The target is a nucleotidyltransferase domain-containing protein from Methanospirillum.

Target sequence: MKGGFHIFSVEILVISMISREQMVRTDPVVEDAISRYISRVREIFGESICQVLLFGSYARGEAGPESDIDLLVITTDPGWDTEYRLITMGYQIFSETGVMLSVKVRTTGEFDRAGNVSFLRNVKQEGVLVG

Starting binder sequence: MSFEEVLRKVEEIVAKAKERMRRAGLDPEKVGVTEERLQTVVDGAKADPKPPVFLVAVARGLVARGDDAPETRRDFRRLMREARASQ

Folding the sequences together gives this model.
């Protein structure tokens, strides 16, 4: 009765799931747009850019035709000038690739203290480091 | 759509977003969704002329500091589609 492991039993114990990271990497147009964005912001702002995180429906693997491509840029610079430039660089990528990046910007302090802002809580739970 | 028509619609969306912020107990000025910053977005689009979709994209980024609710995201997405279709 207890023969060996059947292929069906192994499949139940070893569940193969498409990771959020694999879904991002299999969309080459979006991957290219994100890569261009990260390269340019790091070239201009250097080490003041701590992390760039993908979140939202693309990170959850639930993206549809009208889904936003949400990026959070975490920076050490609290100034509006830097935030404005980071957001407008997302538009520059759109003009080149047709991919609209929804860029949000927070400081390291704002990100660390995120308690009541629901989108930052979601980023901490589901965000994918993309640069 | 002309830049002026898009600007008017952006201002409508921003006003609704600010009202939603206030109803939730958030002061738009304190979370950084200020008239000064919005004017910076508008002035930037005029000084180095940009298509109207630029205004929509950047204004969305500013508003998200205080209101990233599904309704607000849908409003900006709809306006983006309208602005792109007319260019």

Every structure and binding outcome here is a computed prediction, with no measurement behind it.

Trial 1 makes A69→S in a binder loop, where the alanine has no lasting contact with the target. Predicted binding is essentially unchanged. The serine makes no lasting contact either, so its hydroxyl probably has little to act on. The starting design remains the incumbent, the best design so far.

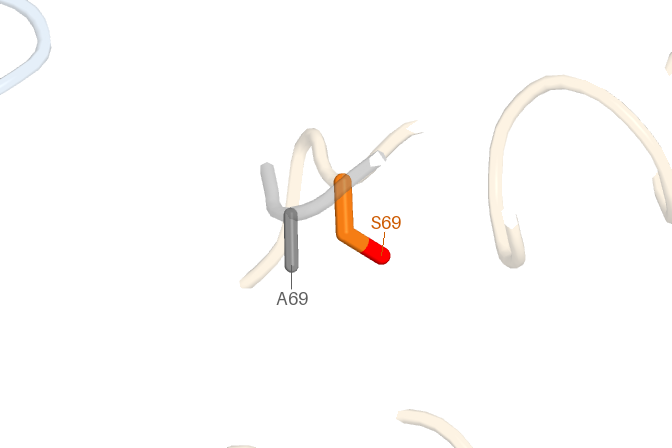
A69→S, with no target residue near enough to draw; close-ups show the old side chain in gray, the new in orange and target residues in blue. Throughout, dashed lines are the polar contacts of just the one model drawn; the text goes by what most predictions agree on, which may be fewer bonds.

Trial 2 combines P51→Y + V58→A in the binder's third helix. P51 rests against target Y91, and V58 against target Y84, I87 and T88. The pair is computed to be unfavorable and is dropped. Y51 finds no stable partner, while A58 reaches only Y84. Lost nonpolar contact could explain the result, but neither mutation can be singled out.

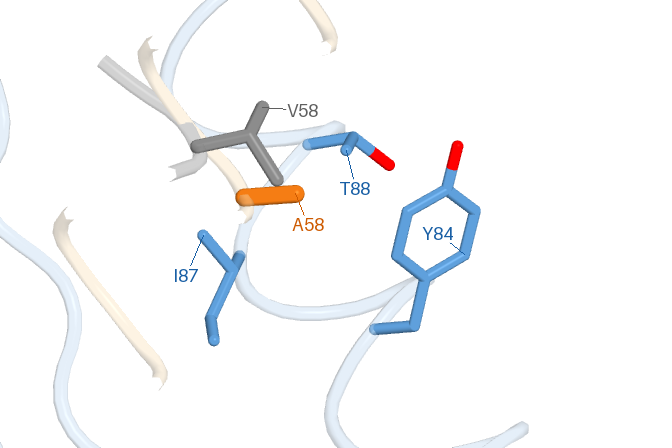
V58→A beside target Y84, I87 and T88.

Trial 3 tries L62→W + R81→K. Binder L62, in the third helix, lies against target W80, and R81, in the fourth, forms a salt bridge with target E66. This variant is predicted to bind worse. Both new residues keep those partners, but binder V58 loses target T88. The bulky tryptophan may shift the helix, though the lysine could also contribute.

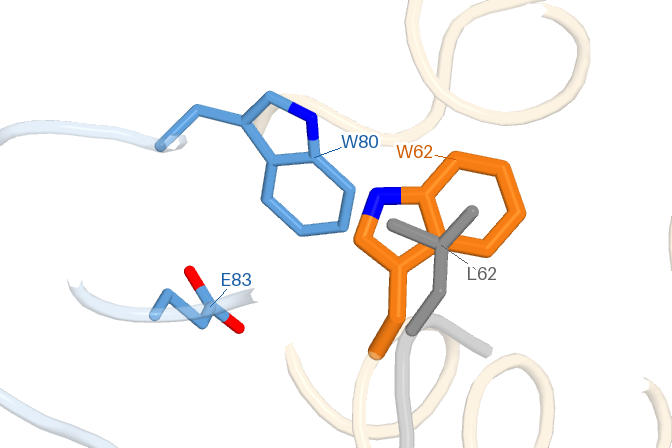
L62→W near target W80 and E83.

Trial 4 makes V58→G, removing the side chain that meets target Y84, I87 and T88. The result is a better predicted binder and becomes the incumbent. Glycine only grazes Y84 and T88, but binder T40 now meets target W80, and binder M80 meets target Y91. Other contacts fade, including the bridge from binder R81 to target E66. The helices may settle differently, although the contacts do not clearly explain the gain.

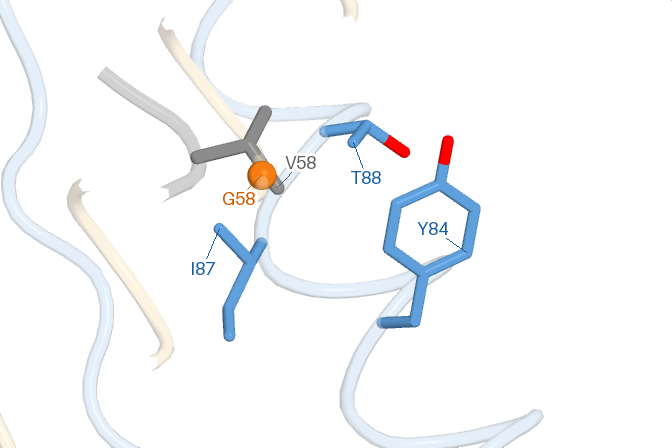
V58→G beside target Y84, I87 and T88.

Trial 5 pairs R37→P + L62→Y. These binder residues, in the second and third helices, both lean on target W80. By the model, the variant is far less likely to bind, and it has no reliable placement on the target. Proline lacks the backbone NH that a helix uses for hydrogen bonding, and tyrosine may crowd W80; either could be responsible.

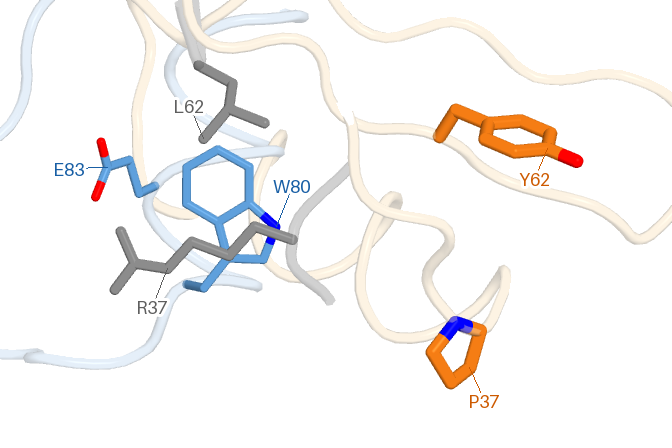
R37→P + L62→Y laid onto the incumbent's pose, near target W80 and E83.

Trial 6 makes D48→S + R65→K. Binder D48 sits in a loop without a persistent target contact. R65, in the third helix, lies along target E83 and forms a salt bridge with it, close to the positive target R106. The combination is computed to be strongly unfavorable. S48 gains no partner, and K65 keeps the bridge but loses the packing. Arginine's broad, flat tip may matter here, though the loop mutation clouds that inference.

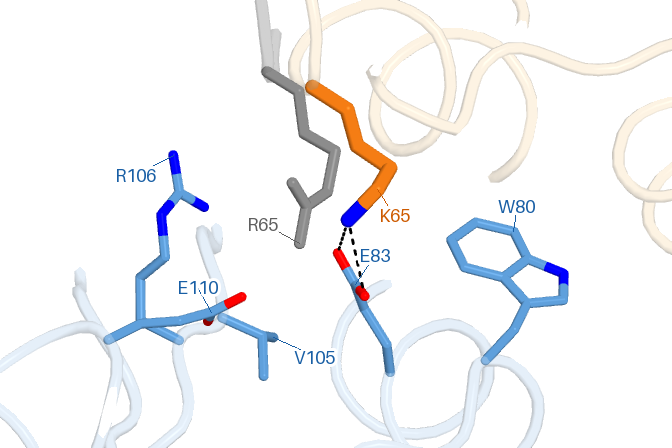
R65→K among target W80, E83, V105, R106 and E110.

Trial 7 tests F54→D + R77→Y. Binder F54, in the third helix, covers target T88 and Y91, while R77, in the fourth, bridges to target E66 and D68. The variant is a much poorer predicted binder. D54 only brushes target Y84 and Y91, and Y77 hardly reaches E66 and F94. Putting a charge on a largely nonpolar surface and removing one from an acidic loop are both plausible costs.

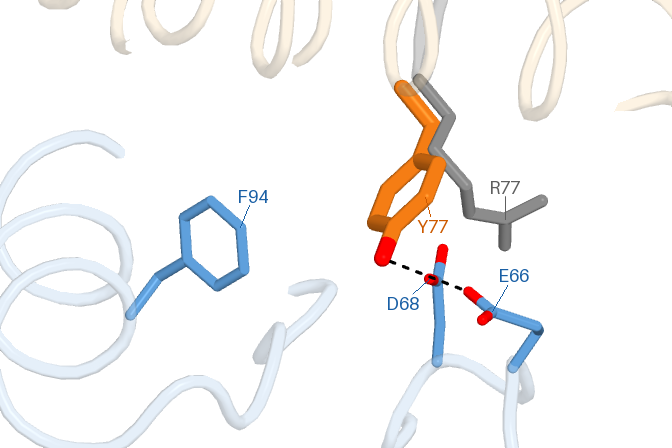
R77→Y near target E66, D68 and F94.

Trial 8 makes R60→K in the third helix, where the arginine forms a salt bridge with target D68. The mutant is predicted to bind far worse, and no dependable complex emerges. Since this is the only mutation and it preserves the charge, the position probably needs arginine's longer reach or its ability to donate hydrogen bonds in several directions.

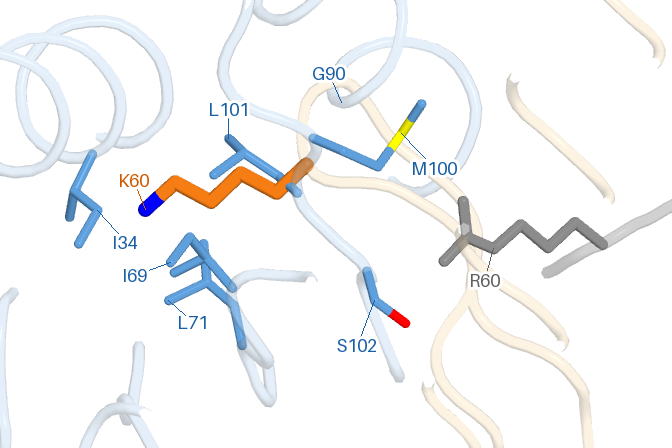
R60→K laid onto the incumbent's pose, with target residues including L71, M100, L101 and S102.

Trial 9 makes T40→Q in the second helix. The threonine sits against target W80 and hydrogen bonds to it. This mutation is computed to be highly unfavorable, leaving the binder's position on the target uncertain. Glutamine is also polar, but longer and more flexible, and may not suit a site that a compact side chain fills.

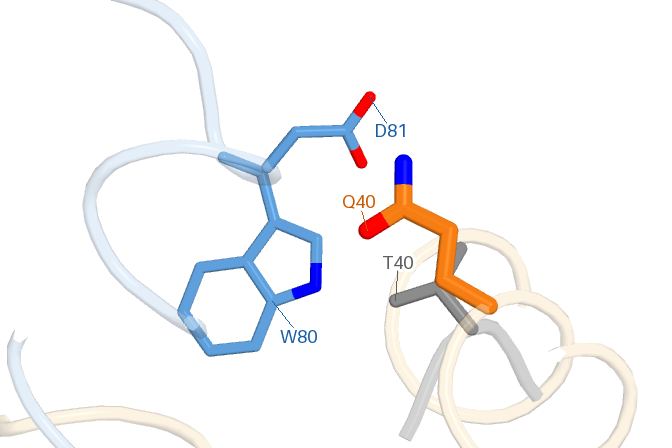
T40→Q laid onto the incumbent's pose, near target W80 and D81.

Trial 10 combines G58→V + M80→L. Binder G58 makes only glancing contact with target Y84 and T88, and binder M80, in the fourth helix, rests on target Y91. This design is predicted to bind better and takes over as incumbent. V58 now meets Y84 and Y91, and L80 meets target F94. Binder T40 moves its packing from W80 to Y84, while binder D48 settles against Y91 and hydrogen bonds to it.

Because the valine restores the original residue, M80→L is the only difference from the start, and this design is the better predicted binder in that comparison too. Leucine, branched and less flexible than methionine, may fit F94 more snugly. Glycine at 58 is not tested alongside it.

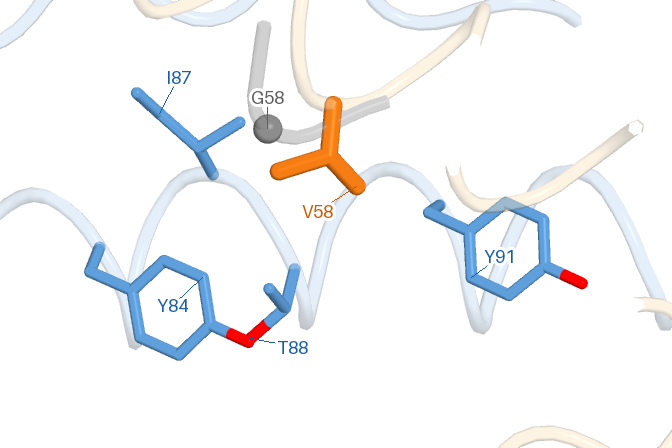
G58→V beside target Y84, I87, T88 and Y91.

Trial 11 tries R37→V + F54→M. Binder R37 lies against target W80, and F54 against target T88 and Y91. By the model, binding becomes much less likely. The replacements keep those partners, but binder T40 loses Y84 and binder D48 loses Y91. Valine is much shorter than arginine, and methionine lacks a flat ring, so either may fit the aromatic surface less well.

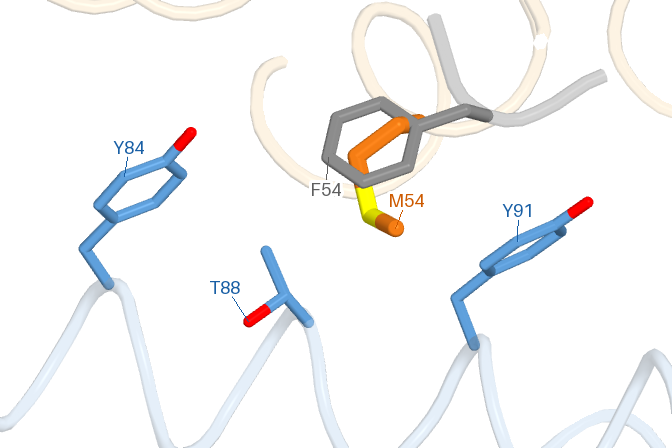
F54→M against target Y84, T88 and Y91.

Trial 12 makes V53→F in the third helix, where the valine just skims target Y91 and F94. The mutant is predicted to bind much worse. The new ring lands on target S95 instead, and the contacts of binder T40 with Y84 and binder D48 with Y91 disappear. What looks like spare room may be too little for a large side chain without displacing the binder.

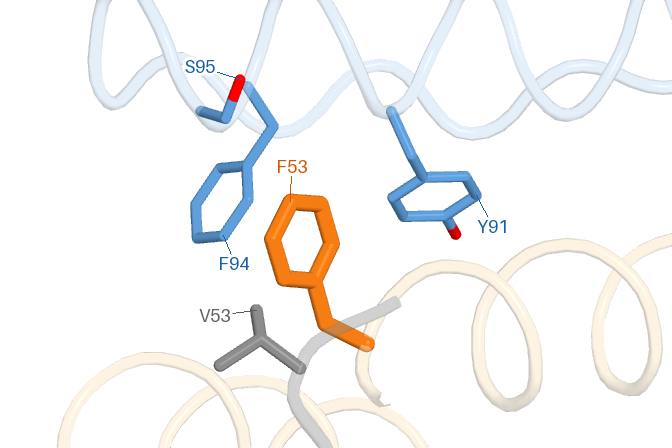
V53→F near target Y91, F94 and S95.

Trial 13 pairs T40→K + R65→K. Binder T40 touches target Y84. R65 packs along target E83, bridges to E83 and E110, and hydrogen bonds to the backbone of V105. The outcome is a far poorer predicted binder. K40 has no stable partner, and K65 retains only the E83 bridge. Lysine seems unable to reproduce the arginine's network, consistent with trial 6, but in both trials another mutation could carry the cost.

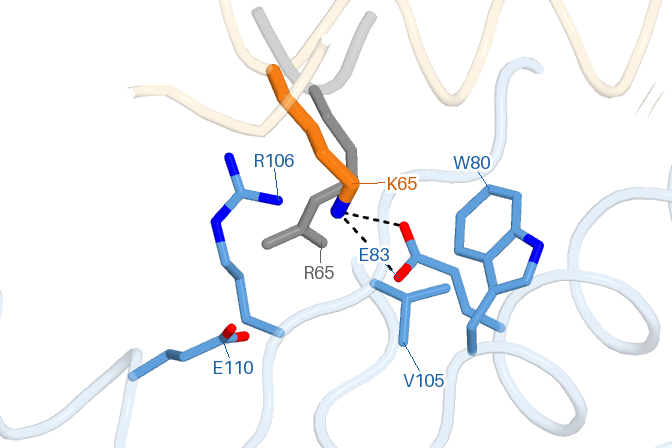
R65→K with target W80, E83, V105, R106 and E110.

Trial 14 makes T40→Q on the present incumbent, whose threonine rests against target Y84. The mutation is again computed to be strongly unfavorable. Q40 hydrogen bonds to target W80, but no longer packs against Y84, and binder D48 and V58 both lose Y91. A new hydrogen bond apparently cannot make up for disturbing the close fit that threonine allows.

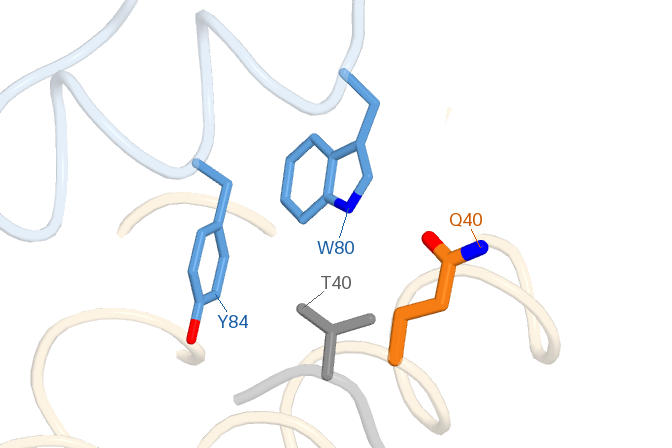
T40→Q near target W80 and Y84.

Trial 15 makes V53→W + F54→W. Binder V53 lightly touches target Y91 and F94, and F54 lies on T88 and Y91. The variant is much less likely to bind, by the model. W53 does engage Y91 and F94, but W54 trades Y91 for Y84, and binder T40 and D48 lose their contacts with those tyrosines. Adjacent tryptophans are probably too bulky for this surface.

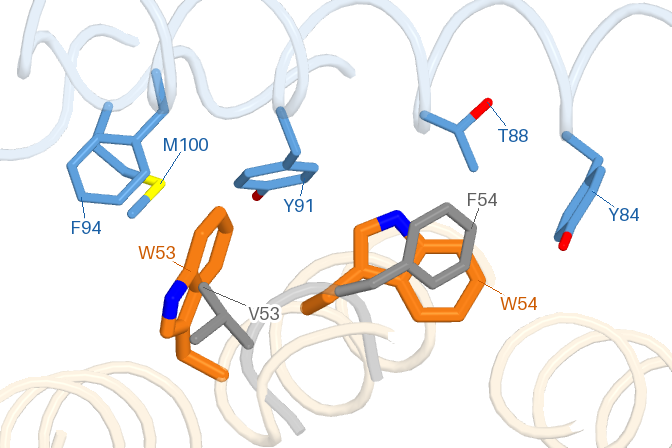
V53→W + F54→W among target Y84, T88, Y91, F94 and M100.

Trial 16 makes V41→I in the second helix, where the valine contacts target Y84. This is a poorer predicted binder. Isoleucine reaches both W80 and Y84, and binder A57 and L80 pick up target M100, yet T40 loses Y84 and D48 loses Y91. Even one extra carbon may nudge the binder out of its preferred position.

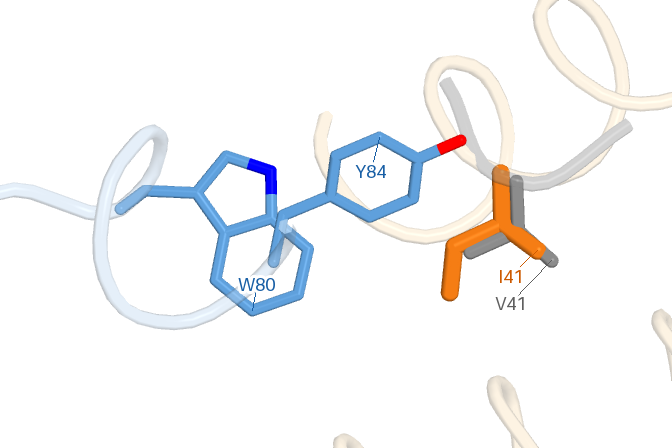
V41→I beside target W80 and Y84.

Trial 17 tests F54→W alone, replacing the ring that covers target T88 and Y91. It is predicted to bind worse. Tryptophan keeps both partners and adds Y84, but binder D48 and V58 lose Y91. The larger ring probably makes its contacts at its neighbors' expense. The penalty is milder than in trial 15, suggesting that V53→W adds a cost there.

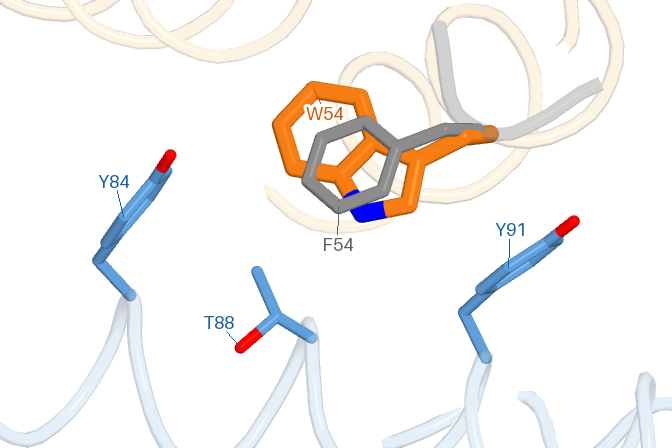
F54→W against target Y84, T88 and Y91.

Trial 18 combines V41→F + D48→P. Binder V41 touches target Y84, while D48 lies against target Y91 and hydrogen bonds to it. The pair is computed to be very unfavorable, and no trustworthy bound arrangement is found. Phenylalanine may overfill a site where even isoleucine fares worse, and proline removes the hydrogen-bonding side chain while constraining the loop. Their effects cannot be separated.

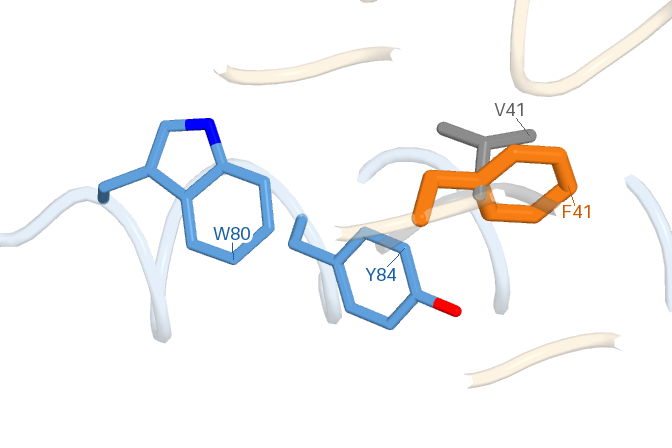
V41→F beside target W80 and Y84.

The best design overall comes from trial 10. It differs from the start only by M80→L, is predicted to bind better, and has a confidently modelled interface.

Final binder sequence: MSFEEVLRKVEEIVAKAKERMRRAGLDPEKVGVTEERLQTVVDGAKADPKPPVFLVAVARGLVARGDDAPETRRDFRRLLREARASQ

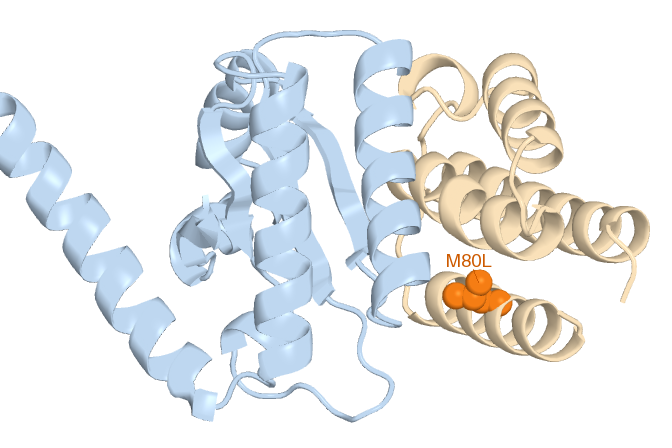
The final complex, with the target in pale blue, the binder in pale orange and the changed side chain, L80, as orange spheres.

The predictions favor a binder that fits closely along the target's aromatic helical surface. Binder R37 and L62 meet W80, compact T40 and V41 meet Y84, and F54 covers T88 and Y91, with D48 and A57 also against Y91. Position 58 accommodates valine or glycine, and leucine is preferred to methionine at 80, where it joins binder R84 against target F94.

The polar part of the site is served mainly by arginines. Binder R60 reaches target D68 and S102, and has the clearest evidence that lysine is no substitute. R65 engages target E83, E110 and the V105 backbone, while R73, R77 and R81 pair with the acidic stretch of target E66, D68 and D70. The binder's own D68 bridges to target K104.

The predictions argue against longer or bulkier side chains at binder positions 40, 41, 53 and 54, and less directly against aromatic rings at 62 or prolines at 37 and 48. They favor preserving the arginines and the close fit around target Y84 and Y91 over adding contacts at their expense.